Substitutions in a minibinder against a winged helix-turn-helix regulator

The starting design was a helical minibinder of 69 residues, which laid its first and third helices against a winged helix-turn-helix transcriptional regulator from Nitrososphaerota. All structures and outcomes here were computed, and none was checked by experiment.

Target sequence: MQSLERGRFIENDDQKNGLLNVLADDYCRQIINQIMEEKKSAVQISQQTGIPPSTVYRKIMIMSNLKLLKTSGIISQEGKKIFLYQSKIKSVNAKFECGFINMEIIPNSFTSNL

Starting design: EEYDLEDDEDLRLYIAAAIFLEFLKDYDEELYYKMERLYKKYIKDGLFREFYEIMMALFEEIEKEEENQ

Predicted structure:
Amino acid sequence: MQSLERGRFIENDDQKNGLLNVLADDYCRQIINQIMEEKKSAVQISQQTGIPPSTVYRKIMIMSNLKLLKTSGIISQEGKKIFLYQSKIKSVNAKFECGFINMEIIPNSFTSNL
Amino acid sequence: EEYDLEDDEDLRLYIAAAIFLEFLKDYDEELYYKMERLYKKYIKDGLFREFYEIMMALFEEIEKEEENQ
Repeated sequence: MQSLERGRFIENDDQKNGLLNVLADDYCRQIINQIMEEKKSAVQISQQTGIPPSTVYRKIMIMSNLKLLKTSGIISQEGKKIFLYQSKIKSVNAKFECGFINMEIIPNSFTSNL
Repeated sequence: EEYDLEDDEDLRLYIAAAIFLEFLKDYDEELYYKMERLYKKYIKDGLFREFYEIMMALFEEIEKEEENQ
């Protein structure tokens, strides 16, 4: 039996606009790609993308505030608290019609198990 | 161990502040303690959006300074 994967529609205009801005931002797209299948620290993301750490943290803060990221905490081997980030979204369908944006998010299955 | 801190608006601001403070701890420890104290004051007064805007403005200033070096 083939099941249809259903997305979740976004109704809030601020959320829609925020997500559109994130998708338009090349750094945000690179970060999301890095943390789709695997959660990573901001330092790992910076090292793997070449984006400066200050910029990575700012983009992560923006995306986290938009509910796009799952944030987890771990304790490093040195005893330091480290946050790990993973995308809560897998894909986005956006349709402009009748003067409105209809926006559907397909959740990332890797983040739903925690 | 892992923590999931995404459940409501207060937790979202807490997570945003935690992200910001994590960066500051390594960047400028004196600024970290100053901003941690300011966060507590703003949250007590319910000024969540105002503190978020402060965090964003400070990030932008830091990024600008890094470009000038």

The binder's Ile19, Phe23, Met56 and Phe59 covered a target helix bearing Tyr57, Arg58 and Met61, while its Ala18 and Glu22 met the target's Phe83 on a neighbouring strand. Around this patch, acidic binder residues paired with the target's lysines and Arg58. Each variant was made from the running best and compared with it.

1. F23R replaced a binder ring in the first helix that rested against the target's Ser54 and Tyr57. The variant was far inferior by the score, and it could not be placed reliably on the target. A flexible, charged arginine was probably a poor stand-in for a flat, nonpolar ring beside a tyrosine.

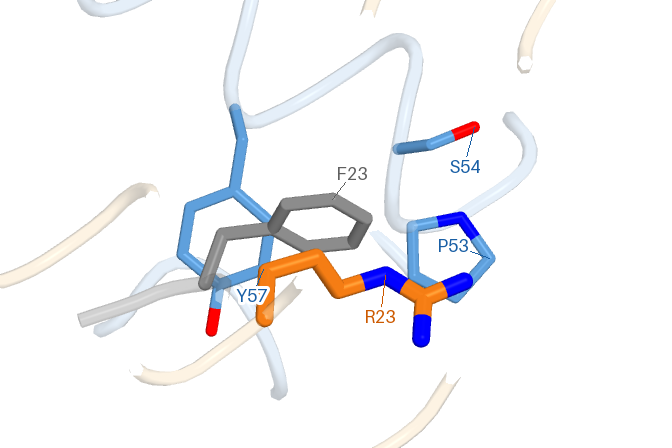
F23R is shown near the target's Pro53, Ser54 and Tyr57, with the old side chain gray, the new one orange and target residues blue. Dashes in these pictures mark polar contacts in a single prediction; some don't hold up in repeat predictions, and the text doesn't count them.

2. In I19L+F20L+F59S, the binder's Ile19 had nestled among the target's Tyr57, Ile60, Met61 and Tyr85, Phe20 had grazed Met61, and Phe59 had covered Tyr57, Arg58 and Met61. The predicted effect was strongly negative, with no trustworthy binding mode. Serine would leave much of the ring's space empty, although the leucines may also have contributed.

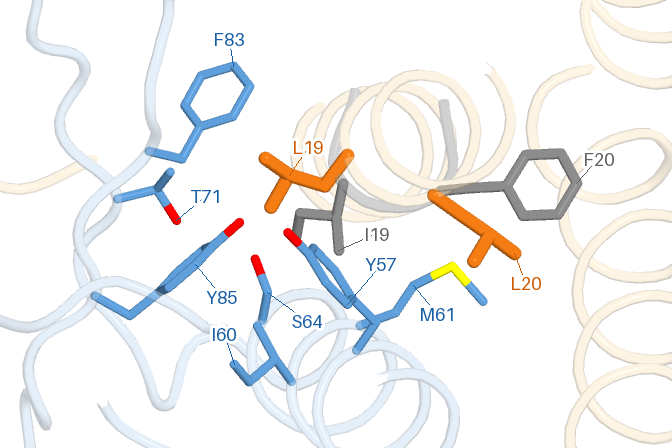
I19L and F20L are shown with the variant laid onto the earlier pose, near the target's Tyr57, Ile60, Met61, Phe83 and Tyr85.

3. F23I+E63Y changed the binder's Phe23 again, along with Glu63, which lay against the target's Ser54, hydrogen-bonded to Thr55 and formed a salt bridge with Arg58. This variant badly underperformed in silico, and its placement was uncertain. Losing either the ring or the charge pair could explain that.

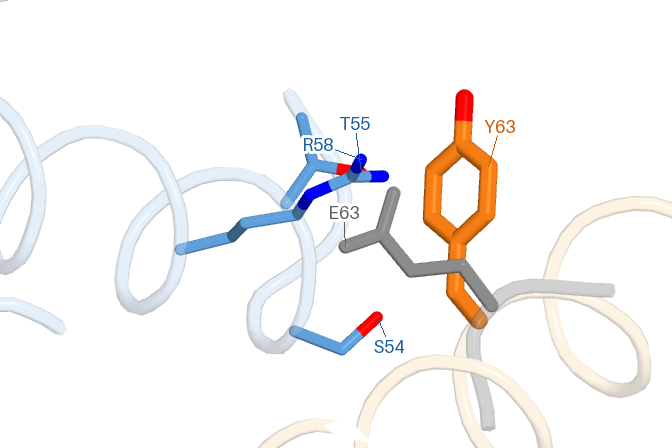
E63Y is shown beside the target's Ser54, Thr55 and Arg58.

4. E6D+E66Q altered the binder's loop residue Glu6, salt-bridged to the target's Lys88, and its Glu66, hydrogen-bonded to the target's Ser54. The modelled interaction got weaker. Asp6 turned to the target's Lys67, touching it and making a backbone hydrogen bond, while Gln66 held on to Ser54. The Lys88 bridge disappeared, as did the bond from binder Glu63 to target Thr55, and either loss may have mattered.

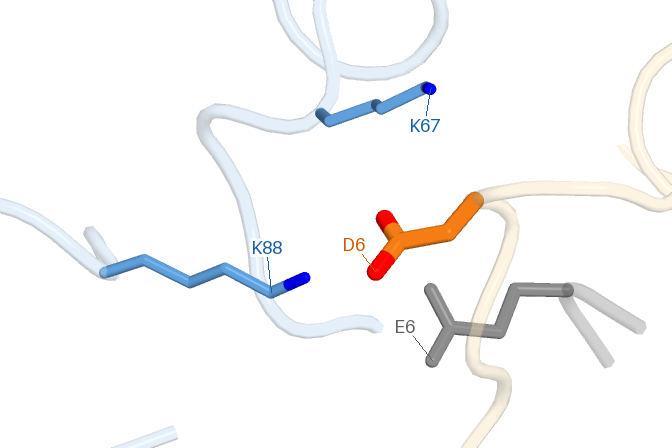
E6D is shown near the target's Lys67 and Lys88, with the old binder laid onto the new pose.

5. A18L+E66D enlarged the binder's Ala18, which touched the target's Phe83, and shortened Glu66, the partner of target Ser54. The modelled interface deteriorated. Both new residues kept those contacts, but binder Ala16 left target Met61. Perhaps the bulkier leucine nudged the first helix, though the aspartate could equally have been responsible.

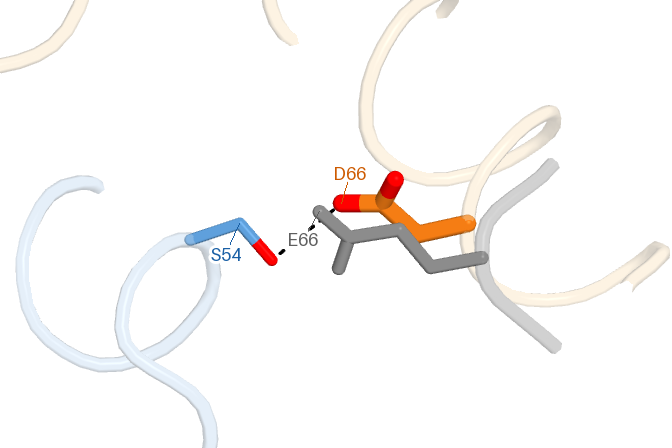
E66D is shown beside the target's Ser54.

6. E22Q+F59P involved the binder's Glu22, which lay against the target's Tyr57 and Phe83 and hydrogen-bonded to the former and to the latter's backbone. It also removed Phe59 from over the target helix. The predicted effect was severely negative, and no dependable complex emerged. Proline likely disturbed the third helix as well as deleting a ring, so the glutamine could not be judged.

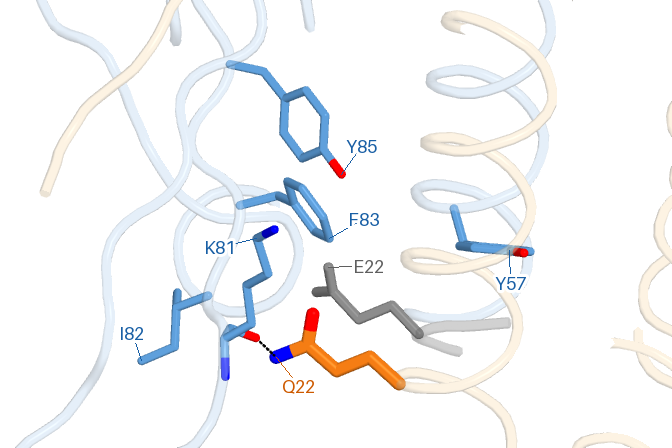
E22Q is shown among the target's Tyr57, Lys81, Ile82, Phe83 and Tyr85.

7. E2D+E22V+F59Q changed those two binder positions again, together with Glu2, which was salt-bridged to the target's Lys39. By the score the variant was greatly inferior, and its position on the target was unresolved. Valine cannot make side-chain hydrogen bonds, and glutamine put a polar group into a largely nonpolar patch, so both were plausible causes.

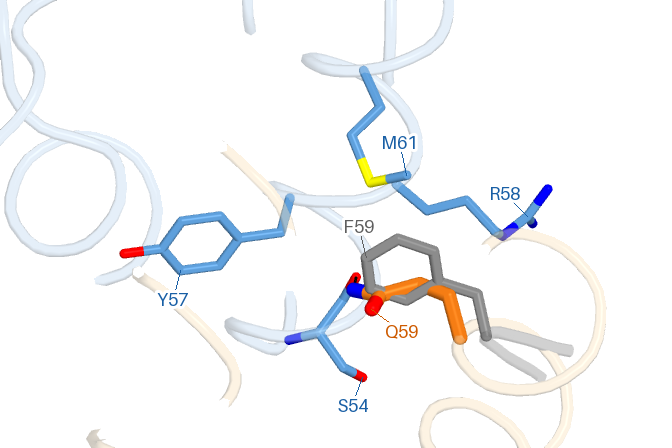
F59Q is shown near the target's Ser54, Tyr57, Arg58 and Met61.

8. E2D+M55A shortened the binder's Glu2, the partner of target Lys39, and trimmed Met55, which leaned on target Met61. The modelled interface improved, and this variant became the running best. Asp2 now hydrogen-bonded to the target's Ser72, while Ala55 only brushed Met61. The binder's Arg12 gained a hydrogen bond to the backbone of target Asn65, and its Phe59 reached Ser54. The loop may have settled against the strand, or the smaller alanine may have let the helices sit closer.

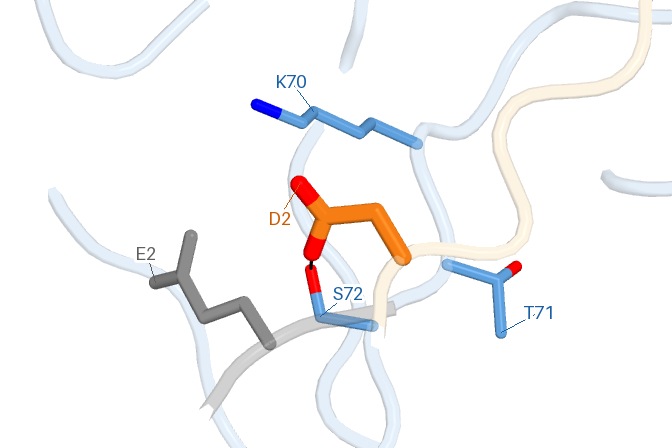
E2D is shown near the target's Lys70, Thr71 and Ser72, with the old binder laid onto the new pose.

9. E1D+L5A+E66D altered the binder's Glu1, whose backbone bonded to that of target Gly73, Leu5, which skimmed Lys88, and Glu66, bonded to Ser54. It underperformed the running best in silico. Both aspartates preserved their bonds, and Ala5 made no lasting contact. The binder's Asp2 and Glu6 gained salt bridges to target Lys70 and Lys88, but its Tyr3 came away from Gly73. Extra charge pairs evidently did not guarantee a better prediction.

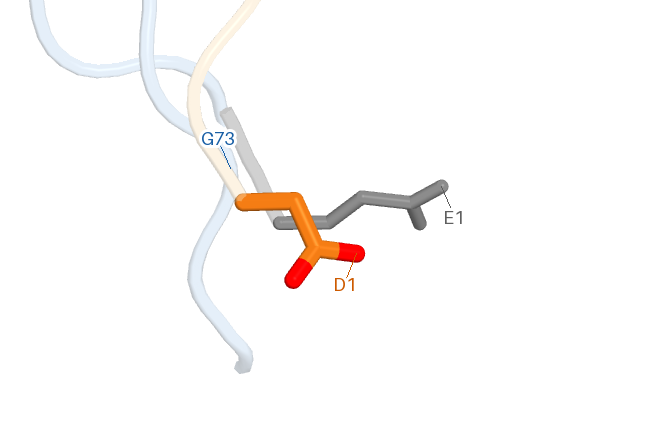
E1D is shown beside the target's Gly73.

10. L5I+L13Q+F20M changed three binder residues that only lightly touched the target, at Lys88, Asn65 and Met61 respectively. The modelled interaction weakened. Ile5 lost its contact, while Gln13 and Met20 stayed marginal. Binder Glu60 reached target Arg58, but binder Glu22 lost its hydrogen bond to the backbone of target Phe83, possibly through a small shift of the first helix.

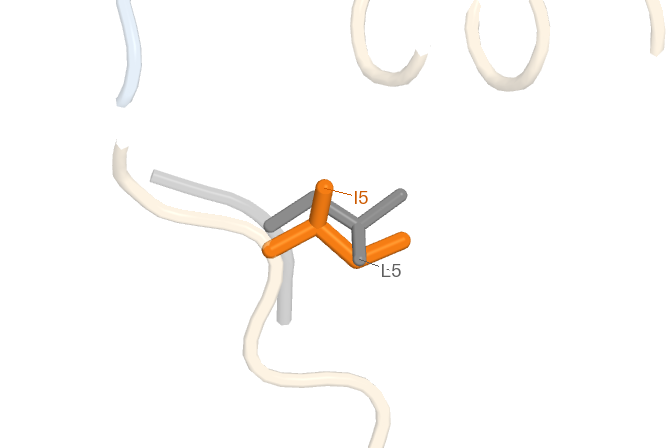
L5I is shown, with no target residue close enough to be drawn.

11. R12G+A16D+E63F replaced the binder's Arg12, bonded to the target's Asn65 backbone and lying against the like-charged Lys67, Ala16, which touched Met61, and Glu63, paired with Arg58. The modelled interface deteriorated sharply, leaving no credible arrangement. Each substitution carried a risk, since glycine loosens helices, aspartate put a charge against methionine, and phenylalanine cannot form a salt bridge.

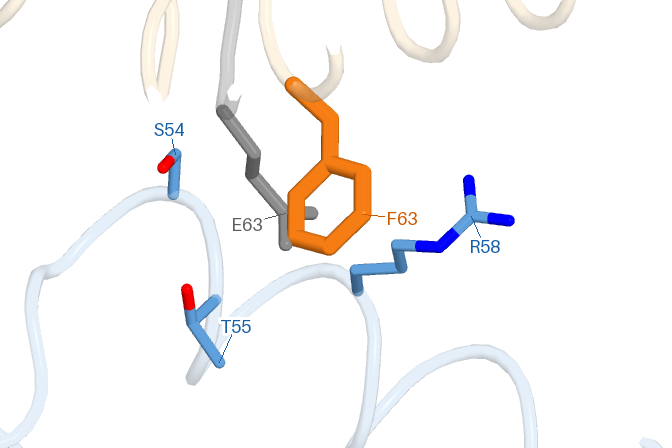
E63F is shown beside the target's Ser54, Thr55 and Arg58.

12. F23V stood alone, replacing the binder ring that now touched the target's Pro53, Ser54 and Tyr57. The predicted effect was heavily negative, and the binder could not be positioned with confidence. Together with the arginine and isoleucine variants, this suggested that the site needed the ring's size and shape, beyond mere hydrophobicity.

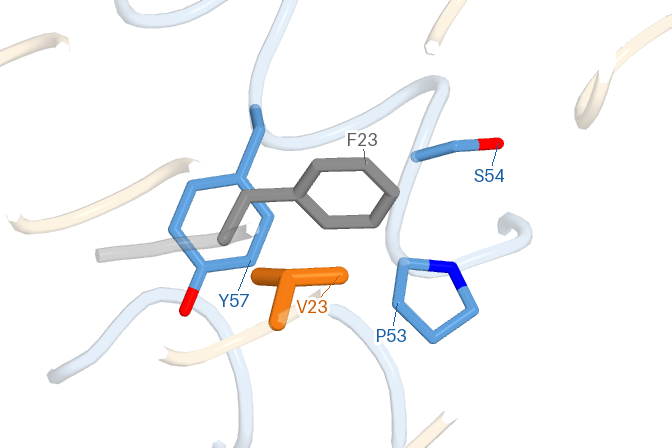
F23V is shown near the target's Pro53, Ser54 and Tyr57.

13. Y14A+I15L+E36R changed the binder's Ile15, which grazed the target's Ser64 and Thr71, and its Tyr14 and Glu36, neither of which kept contact with the target. The variant outperformed the running best in silico and took its place. Leu15 settled against target Thr71 and Phe83, while Ala14 and Arg36 stayed clear. Binder Glu6 engaged target Lys67 and Lys88, although binder Ala16 and Tyr52 left Met61 and Asn65 respectively. Leucine's shape may have suited the strands better, but its contribution was not isolated.

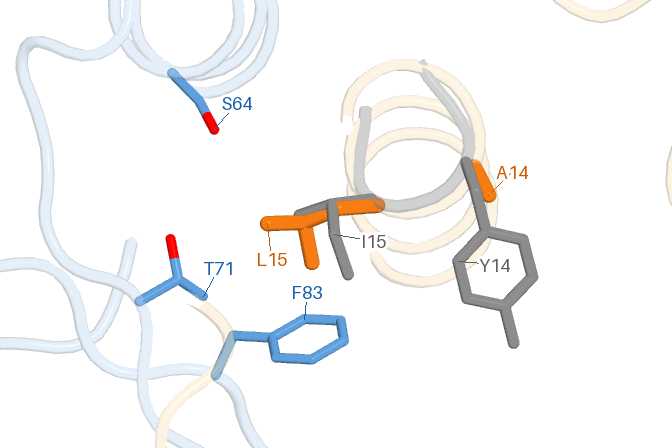
I15L and Y14A are shown with the target's Ser64, Thr71 and Phe83.

14. M56L changed a single residue in the binder's third helix, which then lay against the target's Arg58 and Ile62. The modelled interaction got stronger, and the substitution was carried forward. Leu56 touched target Met61 and Ile62. Binder Ala16 and Ala55 closed onto Met61, and Tyr52 returned to Asn65. In exchange, binder Leu15 left Phe83, Phe20 left Met61, and Glu22 lost its hydrogen bond to target Tyr57. The compact leucine probably allowed a snugger fit around Met61.

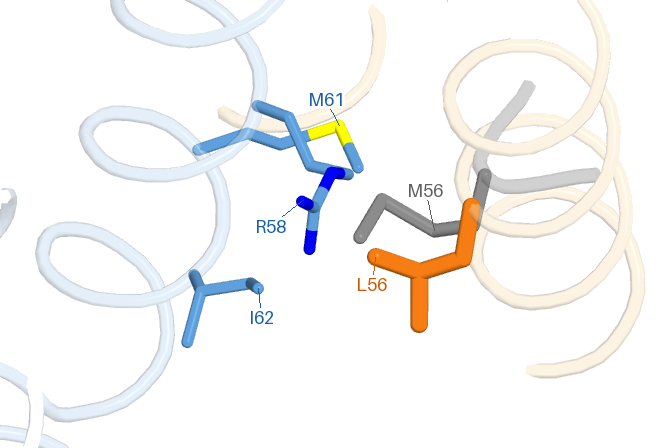
M56L is shown near the target's Arg58, Met61 and Ile62.

15. E1Q+D2E+E65I involved the binder's Glu1, backbone-bonded to target Gly73, Asp2, which engaged Lys70 and Ser72, and Glu65, which had no persistent target partner. The predicted effect was roughly neutral, so the running best stayed. Gln1 kept the backbone bond, Glu2 kept the Lys70 bridge without the Ser72 bond, and Ile65 remained out of contact. Either acid therefore seemed acceptable at position 2.

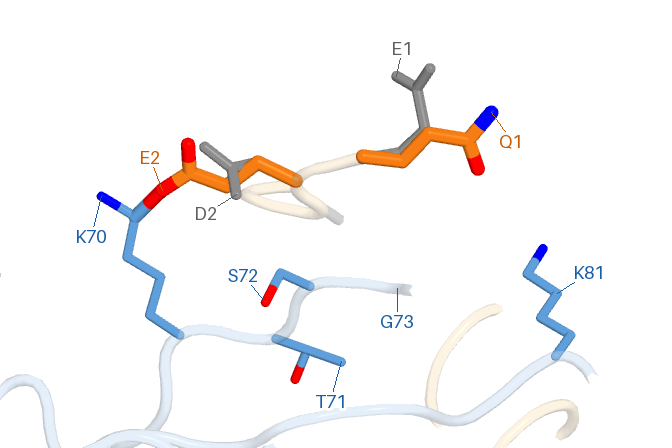
D2E and E1Q are shown along the target's Lys70, Thr71, Ser72, Gly73 and Lys81.

16. Y3F+E22A+E63D began with the binder's Tyr3, which paired its backbone with target Thr71, lay against Thr71, Ser72 and Phe83, and hydrogen-bonded to Lys81. It also shortened Glu22, against target Tyr57 and Phe83, and Glu63, against Ser54, Thr55 and Arg58. The variant proved far inferior by the score. Phe3 came off the target, and binder Glu1 and Glu6 lost their backbone bonds, although Asp7 gained a bridge to target Lys67. Ala22 touched only Phe83, while Asp63 kept the Arg58 bridge and bonded to Ser54 in place of Thr55. Losing the tyrosine hydroxyl may have released the loop, but the other substitutions could share the blame.

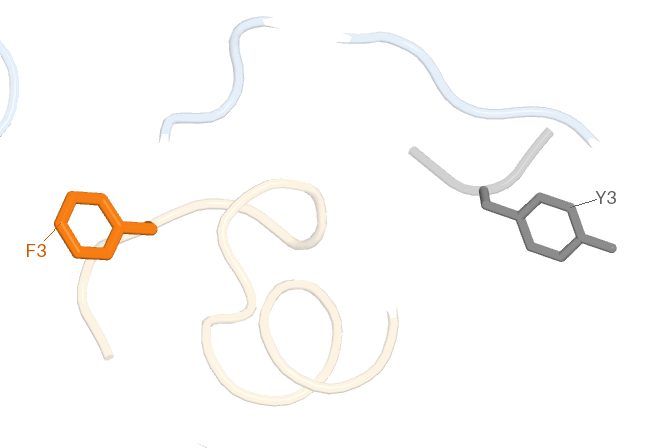
Y3F is shown with the old binder laid onto the new pose and no target residue close enough to be drawn.

The best design overall was variant 14, carrying E2D+Y14A+I15L+E36R+M55A+M56L. It far outperformed the starting design in silico, and its interface was predicted with confidence.

Final design: EDYDLEDDEDLRLALAAAIFLEFLKDYDEELYYKMRRLYKKYIKDGLFREFYEIALALFEEIEKEEENQ

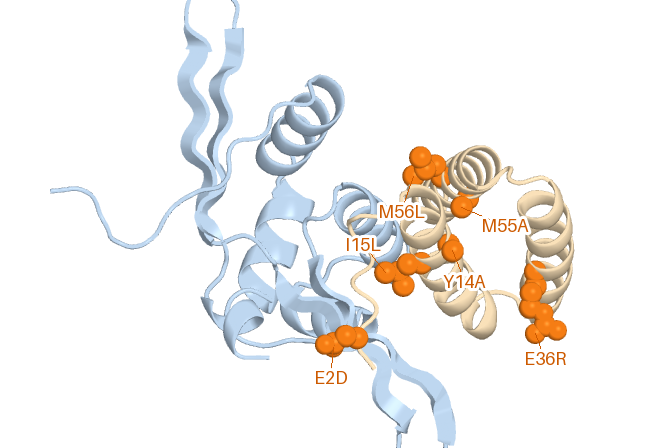
The final complex is shown with the target pale blue, the binder pale orange and the side chains that differ from the start as orange spheres.

For this target, the predictions favored a nonpolar cover over its Tyr57 and Met61, supplied by the binder's Ile19, Phe23, Leu56 and Phe59. Single substitutions gave the firmest evidence, supporting phenylalanine at binder position 23 and leucine over methionine at 56. Combined substitutions pointed more tentatively to a ring at 59, leucine at 15, and alanine at 16, 18 and 55.

Around that cover, the favored design kept the binder's Glu22 at the backbone of target Phe83, Glu63 opposite Arg58, Glu66 at Ser54, and an acidic loop with Tyr3 along the target's strand. The predictions argued against small or charged replacements for the central rings, proline or glycine in the contacting helices, and giving up the glutamates at 22 and 63, though only the losses at position 23 were tested alone.